The target is a DUF4258 domain-containing protein from Bacillota, possibly a single domain of the full protein. The site spans a helical stretch rich in basic side chains, several strands and the neighbouring loops, and the binder is an antibody Fv.

Target sequence: MLFDIDDIRRALQEDNIQWSGHVLTRMQQREIKVKDVIKCVLSGEIIEYYSSDYPFPSCLIAGRCDNDKVLHVVCSLGEGNVWMITAYYPNTNEWLEDFKTRRR

Starting binder: VH: EVQLQQSGPELVKPGASVKVSCKASGYTFTDYDMYWVKQSHGKSLEWIGYIDPNDGITSYNQKFKGKATLTVDKSSSTAFMHLNSLTSEDSAVYYCARGLSLNVLAMAYWGQGTSVTVSS VL: DIVLTQSPASLAVSLGQRATISCKASQSLYYMGADSLNWYQQKPGQPPKLLIYAASRLESAIPARFSGSGSGTDFTLNIHPVQEEDAATYYCQQSYTDVQTFGGGTKLEIK

Here is the predicted structure of the unmutated complex.
């Protein structure tokens, strides 16, 4: 296990969260606000790890945002920052109703 | 192993439409954007846009808005590019491509290309 | 849109010598400790092949004679020593913005 959710939350407590123009554009298209992502990370859990990602390993977090919606957030932890990669609302086509288990 | 298999060559008349397919295998189709790239004969590469297969969100180079429409079929792990109102300027080889990883969007995996020829 | 300007448009290099290809971006490509500038090789009738990502990271199975350097706006691809199979067109590409762009290409010939 490379890192856990508490490592990510510590970086957030220090306001060390970074956004790219790409991720912000993707969030805007999906009507996802920065606050939704923060709520997801604070309330959620890591459900998948991508340990071979460069420059830093990344993970998929599932958590709740406003109105009890489940949000998926992909981010990396590196150089004391949480680096945002993407965010989306999962659907039951690809995930079971818990939004934490891939549909087979 | 990641593979992207594109549909065969198209010879079409001006004003027609064409739909190029790109079938993906060897990875979870919905986890990665699918990119599309145009290359006219003897010319540079032009980035067309991407589609996120998870939810169908697209982004286009402004030059291709109204010309190209990107879609996916999740059940067959296939991405599609529809080109409408074809002119000779649309004659090119079209590629689908996937990024190296979630963080690194450099296009590491390419389809073999689909030649589209528009002639009267 | 970010404009990538490659130079030269073509060059001829003797077998075993060094080829140097420049790519200049209209704005910085730096993010997350790396530059989102990638290099591709393309031979006639083939799709592009990724050589280098993040400005300087060699893709799997690419020979060490290929190297990338630079940061921010100025980037360089070096091939040393040049071999016969390196005759190709080389493209830089940025993946920094949502709308990505390619350079105009540089044709390398072996003389």
């Amino acid at each position: 296990m490379l890192f856990d959710i508490d490592d990510i939350r510590r970086a957030l407590q220090e306001d060390n969260i970074q956004w790219s123009g790409h991720v912000l554009t993707r969030m805007q298209q999906r009507e996802i606000k920065v606050k939704d992502v923060i709520k997801c990370v604070l309330s959620g859990e890591i459900i998948e790890y991508y340990s071979s990602d460069y420059p830093f390993p990344s993970c998929l977090i599932a958590g709740r945002c406003d109105n009890d919606k489940v949000l998926h957030v992909v981010c990396s932890l590196g150089e004391g920052n949480v680096w945002m990669i993407t965010a989306y609302y999962p659907n039951t086509n690809e995930w079971l109703e818990d939004f934490k288990t891939r549909r087979r | 192993e990641v593979q992207l298999q594109q549909s065969g060559p198209e010879l079409v008349k001006p004003g027609a439409s064409v739909k190029v397919s790109c079938k993906a295998s060897g990875y979870t189709f919905t986890d990665y954007d699918m990119y599309w790239v145009k290359q006219s004969h003897g010319k540079s590469l032009e980035w067309i846009g991407y589609i996120d297969p998870n939810d169908g969100i697209t982004s286009y180079n402004q030059k291709f808005k109204g010309k190209a429409t990107l879609t996916v079929d999740k059940s067959s792990s296939t991405a599609f590019m529809h080109l409408n109102s074809l002119t000779s300027e649309d004659s090119a080889v079209y590629y689908c491509a996937r990024g190296l990883s979630l963080n690194v969007l450099a296009m590491a995996y390419w389809g073999q290309g689909t030649s589209v020829t528009v002639s009267s | 849109d970010i404009v990538l300007t490659q130079s030269p448009a073509s060059l001829a290099v003797s077998l075993g010598q060094r080829a140097t290809i420049s790519c200049k971006a209209s704005q910085s490509l730096y993010y997350m400790g790396a530059d989102s500038l990638n290099w591709y090789q393309q031979k006639p009738g083939q799709p592009p092949k990724l050589l280098i990502y993040a400005a300087s990271r060699l893709e799997s199975a690419i020979p060490a004679r290929f190297s990338g350097s630079g940061s921010g706006t100025d980037f360089t691809l070096n091939i040393h020593p040049v071999q016969e199979e390196d005759a190709a067109t080389y493209y830089c590409q940025q993946s920094y913005t949502d709308v990505q762009t390619f350079g105009g290409g540089t044709k390398l010939e072996i003389k």

Every structure and every effect on binding described here comes from prediction, and none has been measured. Numbering is sequential along each chain, with H: and L: marking the antibody's heavy and light chains; unprefixed residues belong to the target. Each round mutates the incumbent, the best design so far.

We begin with H:aspartate 33 to tyrosine, in CDR-H1, where the aspartate forms a salt bridge with Arg26. Following this mutation, the complex is predicted to be about equally stable, so the starting design stays. The tyrosine lies against His22 and Arg26 and hydrogen-bonds to both, which plausibly repays the lost charge pairing.

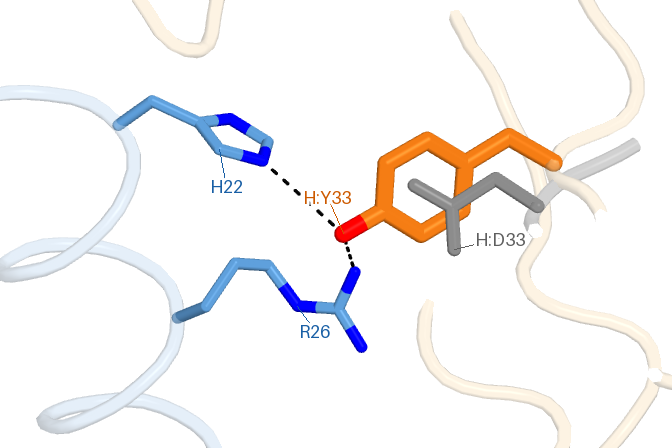
H:Aspartate 33 to tyrosine beside His22 and Arg26, with the old side chain gray, the new one orange and target residues blue. Here and below, any dashes link polar atoms that lie close in one sampled model; some don't hold up in repeat predictions, and the text doesn't count them.

Next is H:serine 59 to histidine, at a CDR-H2 position that only grazes Gln29. This variant is predicted to be a weaker binder than the incumbent and is dropped. It yields no reliable pose, so crowding by the larger ring is only a guess.

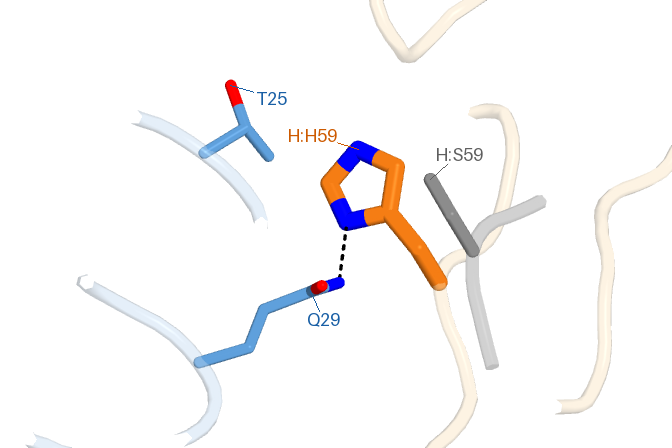
H:Serine 59 to histidine, with Thr25 and Gln29.

In CDR-H3, H:leucine 102 to alanine trims a side chain that rests on the target's Tyr50. The mutant should bind less avidly than the incumbent, and the leucine stays. Its placement is too uncertain to read contacts from, but a methyl group would presumably leave that hydrophobic surface poorly covered.

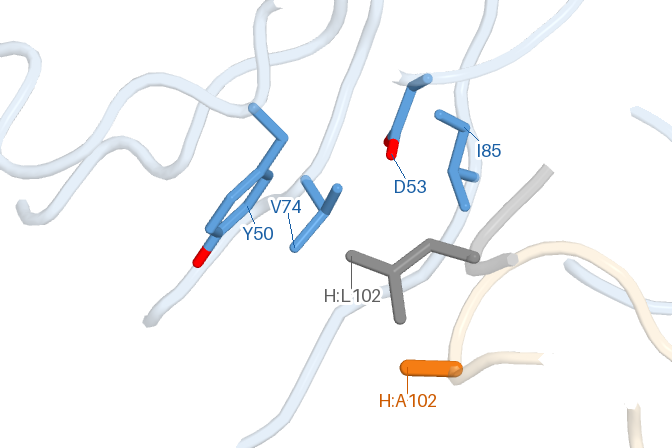
H:Leucine 102 to alanine, with the target's Tyr50, Asp53, Val74 and Ile85.

L:Tyrosine 31 to arginine replaces a CDR-L1 ring that contacts Trp19, Ser20 and Trp83 and hydrogen-bonds to the backbone of Gln18 and Ser20. The modelled complex is more stable, and this becomes the incumbent. The arginine itself touches only Ser20, which hardly explains the gain. Elsewhere, H:Lys74 pairs with Glu94, H:Ser101 hydrogen-bonds to Asp53, and H:Asn103 trades packing against Asp53 for a backbone hydrogen bond, so the benefit may come from the Fv settling differently.

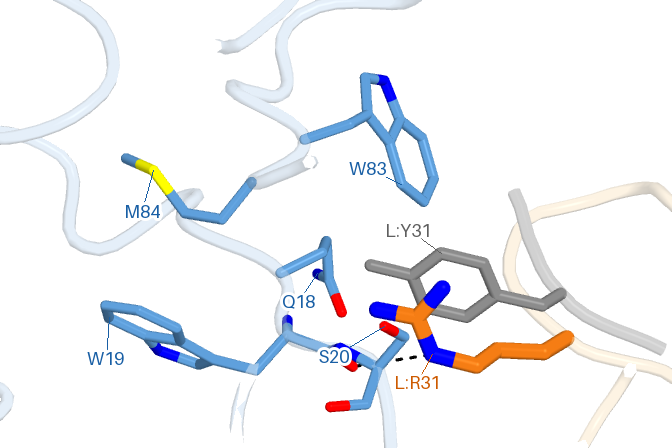
L:Tyrosine 31 to arginine, with Gln18, Trp19, Ser20, Trp83 and Met84.

In CDR-L2, L:arginine 57 to glutamine changes a residue lying against Tyr54. The variant is predicted to be a stronger binder than the incumbent and takes its place. Glutamine keeps the packing and adds a hydrogen bond to Tyr54, suggesting that a shorter, neutral amide fits this tyrosine better.

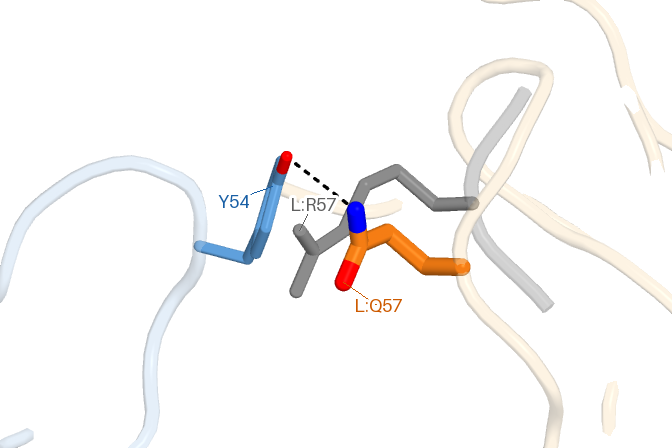
L:Arginine 57 to glutamine, with Tyr54.

L:Methionine 32 to serine shortens a CDR-L1 side chain that reaches Pro55, Phe56 and Trp83. This mutant should bind less avidly than the incumbent and is set aside. Serine retains only Trp83, and H:Asn103 loses its backbone hydrogen bond to Asp53. Either loss could matter in this background, despite new contacts from H:Leu102 to Val74 and L:Ala34 to Pro55.

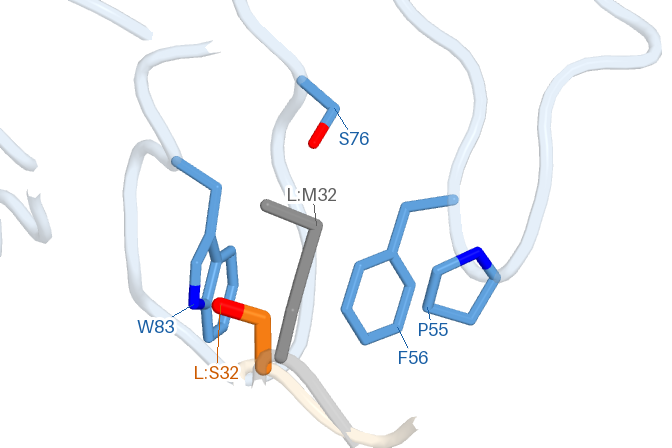
L:Methionine 32 to serine, with Pro55, Phe56, Ser76 and Trp83.

H:Aspartate 31 to asparagine neutralises the CDR-H1 residue that forms a salt bridge with Arg102. The complex is predicted to be far less stable, so the aspartate remains. Asparagine scarcely reaches Arg102, and since the two side chains are nearly the same shape, the charge is very likely what counts.

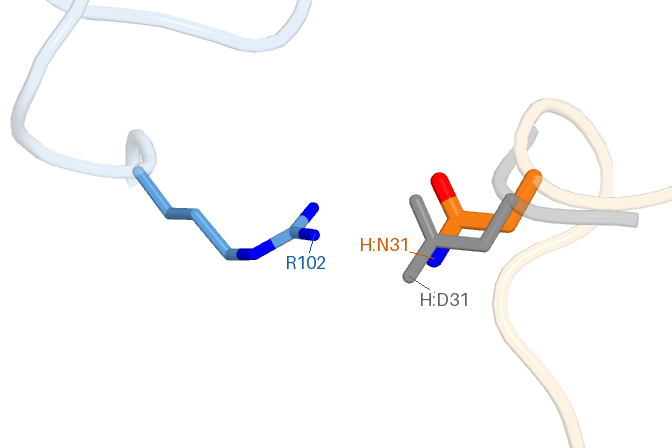
H:Aspartate 31 to asparagine, with Arg102.

The next round combines H:threonine 28 to tyrosine, H:leucine 105 to arginine and L:arginine 31 to tryptophan. The threonine, in CDR-H1, just brushes Arg102, and the leucine, in CDR-H3, is similarly marginal at His22. L:Arg31 by now contacts Ser20 and Trp83 and hydrogen-bonds to the Trp19 backbone. The triple variant is a stronger predicted binder than the incumbent, and all three mutations carry forward. H:Tyr28 lies against Arg102, H:Arg105 against His22, and L:Trp31 against Trp19, Ser20 and Trp83. Fuller packing is a reasonable explanation, though no single mutation can take the credit.

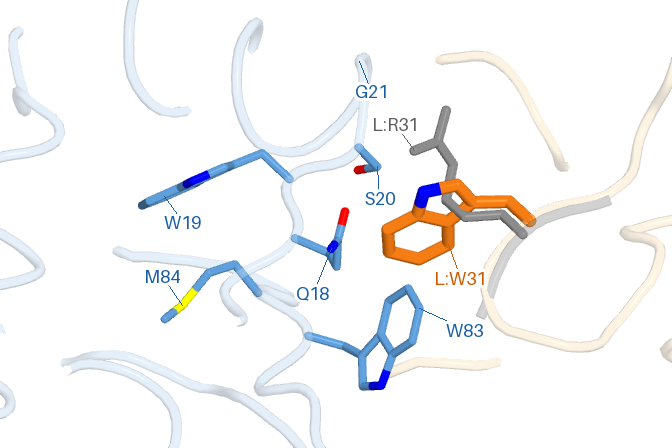
L:Arginine 31 to tryptophan, with Gln18, Trp19, Ser20, Gly21, Trp83 and Met84.

H:Asparagine 103 to arginine alters a CDR-H3 residue that touches Ile85, makes a backbone hydrogen bond with Asp53 and bonds to the Tyr54 backbone. The mutant should bind less avidly than the incumbent and is not kept. Arginine preserves the Asp53 bond and Ile85 contact, and leans on Asp53 without forming a salt bridge. The bond to Tyr54 disappears, so the compact amide probably suits this loop better.

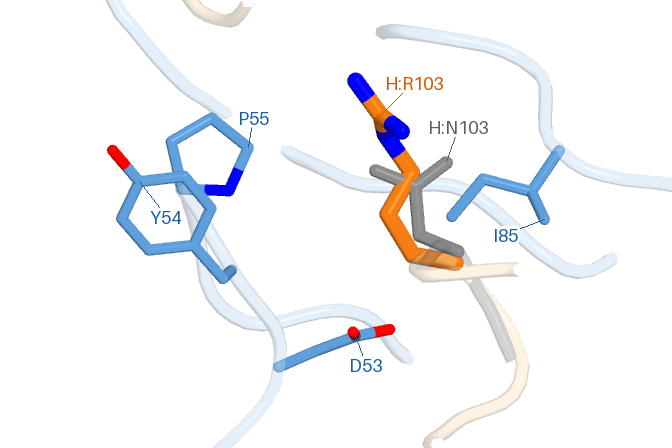
H:Asparagine 103 to arginine, with Asp53, Tyr54, Pro55 and Ile85.

In CDR-H2, H:aspartate 52 to tyrosine replaces a residue salt-bridged to both Arg26 and Arg30. Following the mutation, the computed complex is more stable, giving a new incumbent. The ring settles against Tyr88, H:Asn54 gains a hydrogen bond to the Tyr89 backbone, H:Ser59 gains one to Gln29, and L:Asp98 picks up Thr25, while H:Tyr50 lets go of His22 and Arg26. The old bridges may be dispensable because H:Asp33 and H:Asp55 still pair with those arginines.

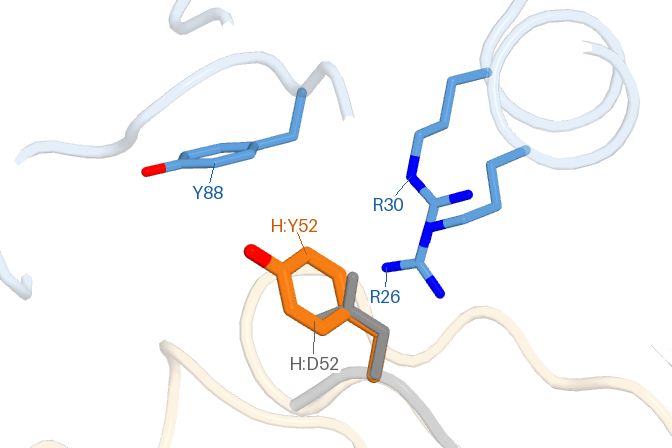
H:Aspartate 52 to tyrosine, with Arg26, Arg30 and Tyr88.

L:Aspartate 98 to glutamate lengthens a CDR-L3 acid that hydrogen-bonds to His22 and touches Thr25. The variant is essentially no different from the incumbent in predicted binding, and the aspartate stays. The His22 bond survives, while the Thr25 contact and the bond from H:Ser59 to Gln29 go, apparently at little cost.

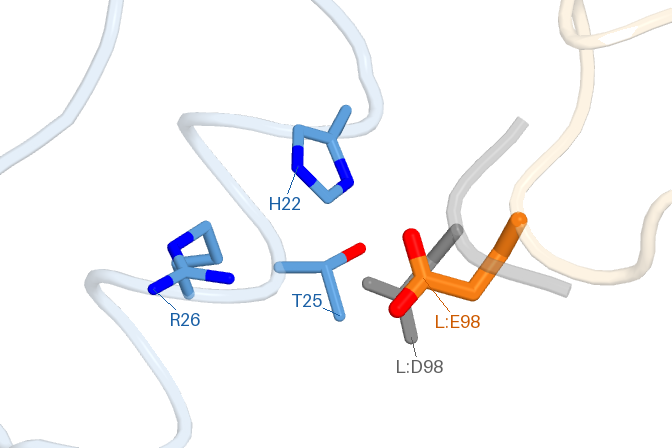
L:Aspartate 98 to glutamate, with His22, Thr25 and Arg26.

H:Aspartate 55 to glutamate extends the CDR-H2 residue that pairs with Arg30. This mutant should bind less avidly than the incumbent and is discarded. The salt bridge persists with added packing, H:Tyr50 and H:Tyr52 now touch Arg26, and H:Ser59 loses Gln29. These contacts give no clear reason, though the longer acid may displace the loop.

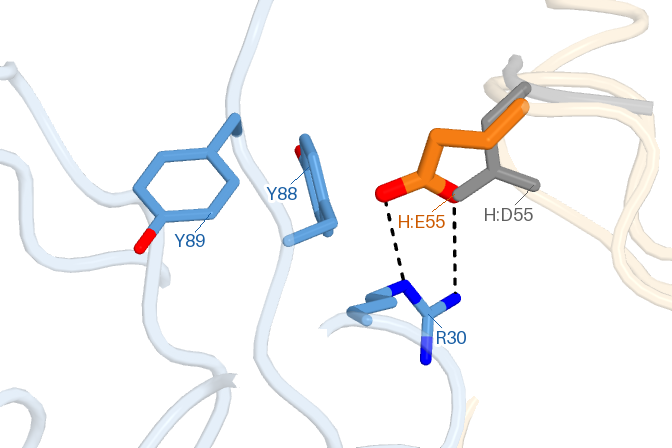
H:Aspartate 55 to glutamate, with Arg30, Tyr88 and Tyr89.

L:Methionine 32 to glutamate puts a charge where the methionine now contacts Pro55, Phe56, Trp83 and Ile85. The complex is predicted to be about as stable as before, and the incumbent stands. Glutamate keeps only Trp83, suggesting that the other contacts contribute little at this stage.

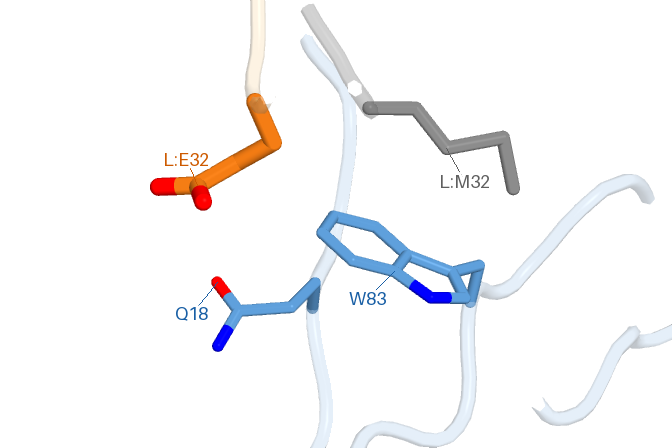
L:Methionine 32 to glutamate, with Gln18 and Trp83, the old binder laid onto the new pose.

L:Methionine 32 to serine then returns, removing the same methionine from that hydrophobic patch in the current background. The variant is about level with the incumbent in predicted binding and is not adopted. Again only Trp83 remains in contact, but this time H:Asn103 keeps its bond to Asp53. The earlier penalty may have come from that bond, or the intervening mutations may have made the methionine less important.

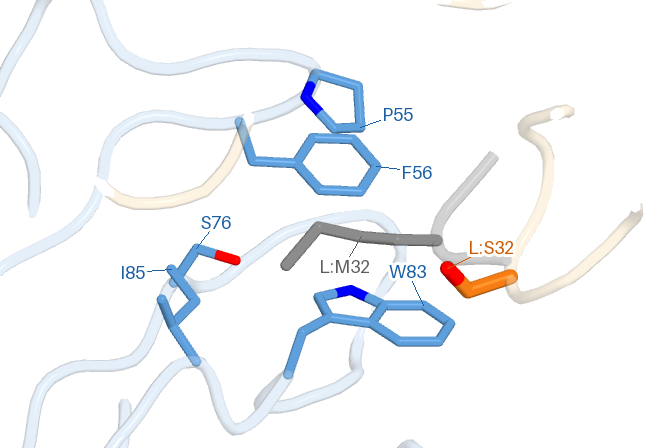
L:Methionine 32 to serine, with Pro55, Phe56, Ser76, Trp83 and Ile85.

L:Alanine 34 to tryptophan enlarges a CDR-L1 residue at the fringe of Tyr54. The mutant should bind about as avidly as the incumbent, so alanine stays. The indole meets Tyr54, but L:Met32 leaves Pro55 and Phe56 for Gln18, and H:Asp31 comes close to the like-charged Glu48. The gains and losses perhaps cancel.

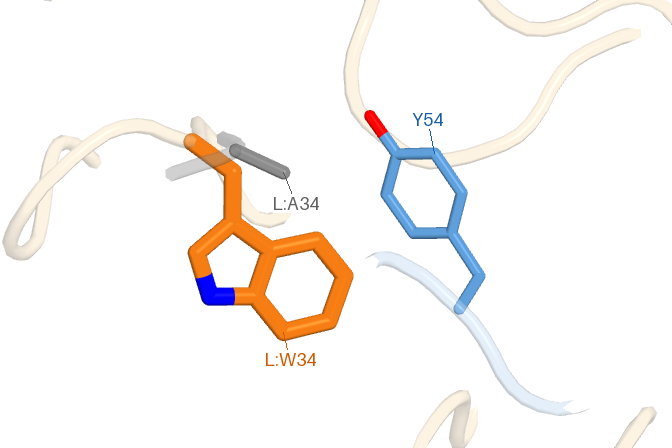
L:Alanine 34 to tryptophan, with Tyr54.

H:Asparagine 54 to glutamine lengthens a CDR-H2 amide that hydrogen-bonds to Asn91 and the Tyr89 backbone. The modelled complex is less stable, and the asparagine is retained. Glutamine loses those bonds and rests on Tyr88 instead, and H:Ser59 loses Gln29. Extra packing at His22, Arg26 and Arg30 does not appear to compensate, so the shorter reach probably matters.

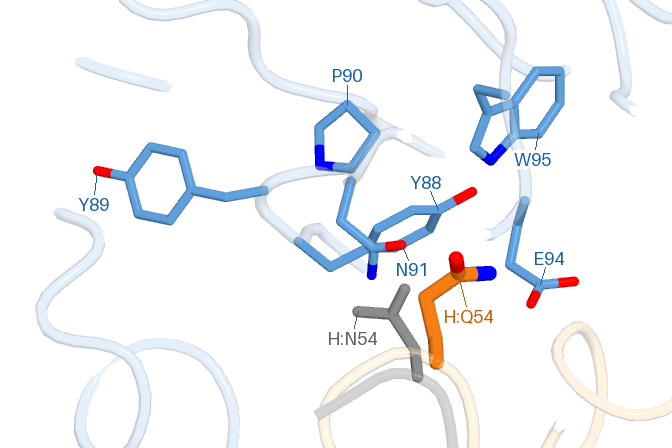
H:Asparagine 54 to glutamine, with Tyr88, Tyr89, Pro90, Asn91, Glu94 and Trp95.

H:Serine 101 to histidine changes a CDR-H3 residue that hydrogen-bonds to Asp53. The variant shows no real difference from the incumbent in predicted binding and is not taken up. Histidine bonds to the Ser52 backbone and lies against Ser52 and Asp53, seemingly an even exchange.

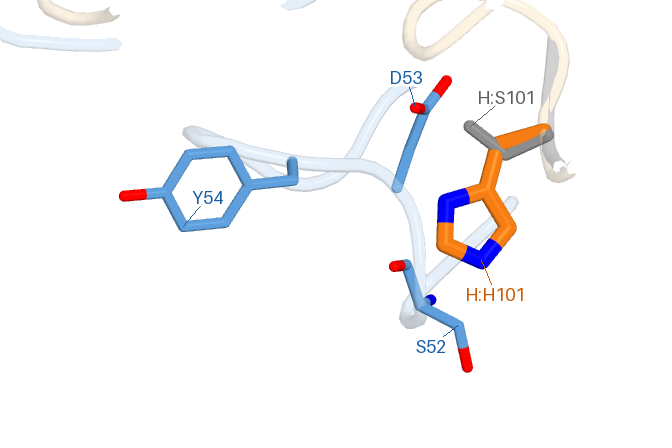
H:Serine 101 to histidine, with Ser52, Asp53 and Tyr54.

The best design overall is the one established by H:aspartate 52 to tyrosine. It differs from the start by H:Tyr28, H:Tyr52, H:Arg105, L:Trp31 and L:Gln57, and is predicted to bind far better, with a confidently modelled interface.

Final binder: VH: EVQLQQSGPELVKPGASVKVSCKASGYYFTDYDMYWVKQSHGKSLEWIGYIYPNDGITSYNQKFKGKATLTVDKSSSTAFMHLNSLTSEDSAVYYCARGLSLNVRAMAYWGQGTSVTVSS VL: DIVLTQSPASLAVSLGQRATISCKASQSLYWMGADSLNWYQQKPGQPPKLLIYAASQLESAIPARFSGSGSGTDFTLNIHPVQEEDAATYYCQQSYTDVQTFGGGTKLEIK

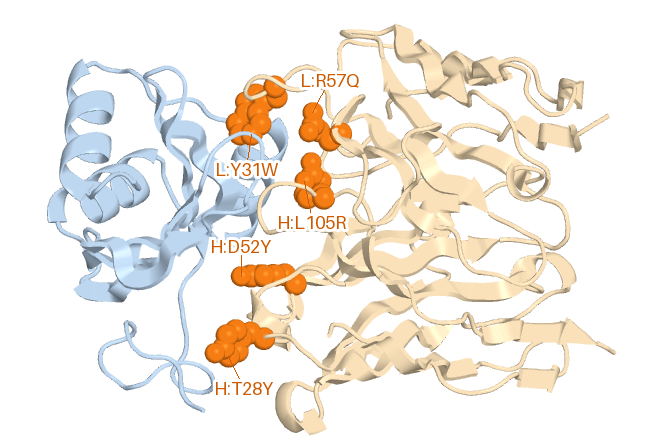
The final complex, with the target pale blue, the binder pale orange and the side chains that differ from the start as orange spheres.

For this target, the predictions favor acids placed selectively against its arginines: above all H:Asp31 at Arg102, and the short H:Asp55 at Arg30. Arg26 accepts aspartate or tyrosine at H:33, while H:52 does better as a tyrosine against Tyr88. They also favor well-fitted neutral amides, with H:Asn54 at Tyr89 and Asn91, H:Asn103 at Asp53 and Tyr54, and L:Gln57 at Tyr54. H:Leu102 supplies hydrophobic bulk over the target's Tyr50 and Val74, and the large side chains of H:Tyr28, H:Arg105 and L:Trp31 are favored as a set.

There is some latitude at H:101, L:34 and L:98, and at L:32 once the later mutations are in place. The predictions argue against neutralising H:Asp31, trimming H:Leu102, putting histidine at H:59, or lengthening the side chains at H:54, H:55 and H:103.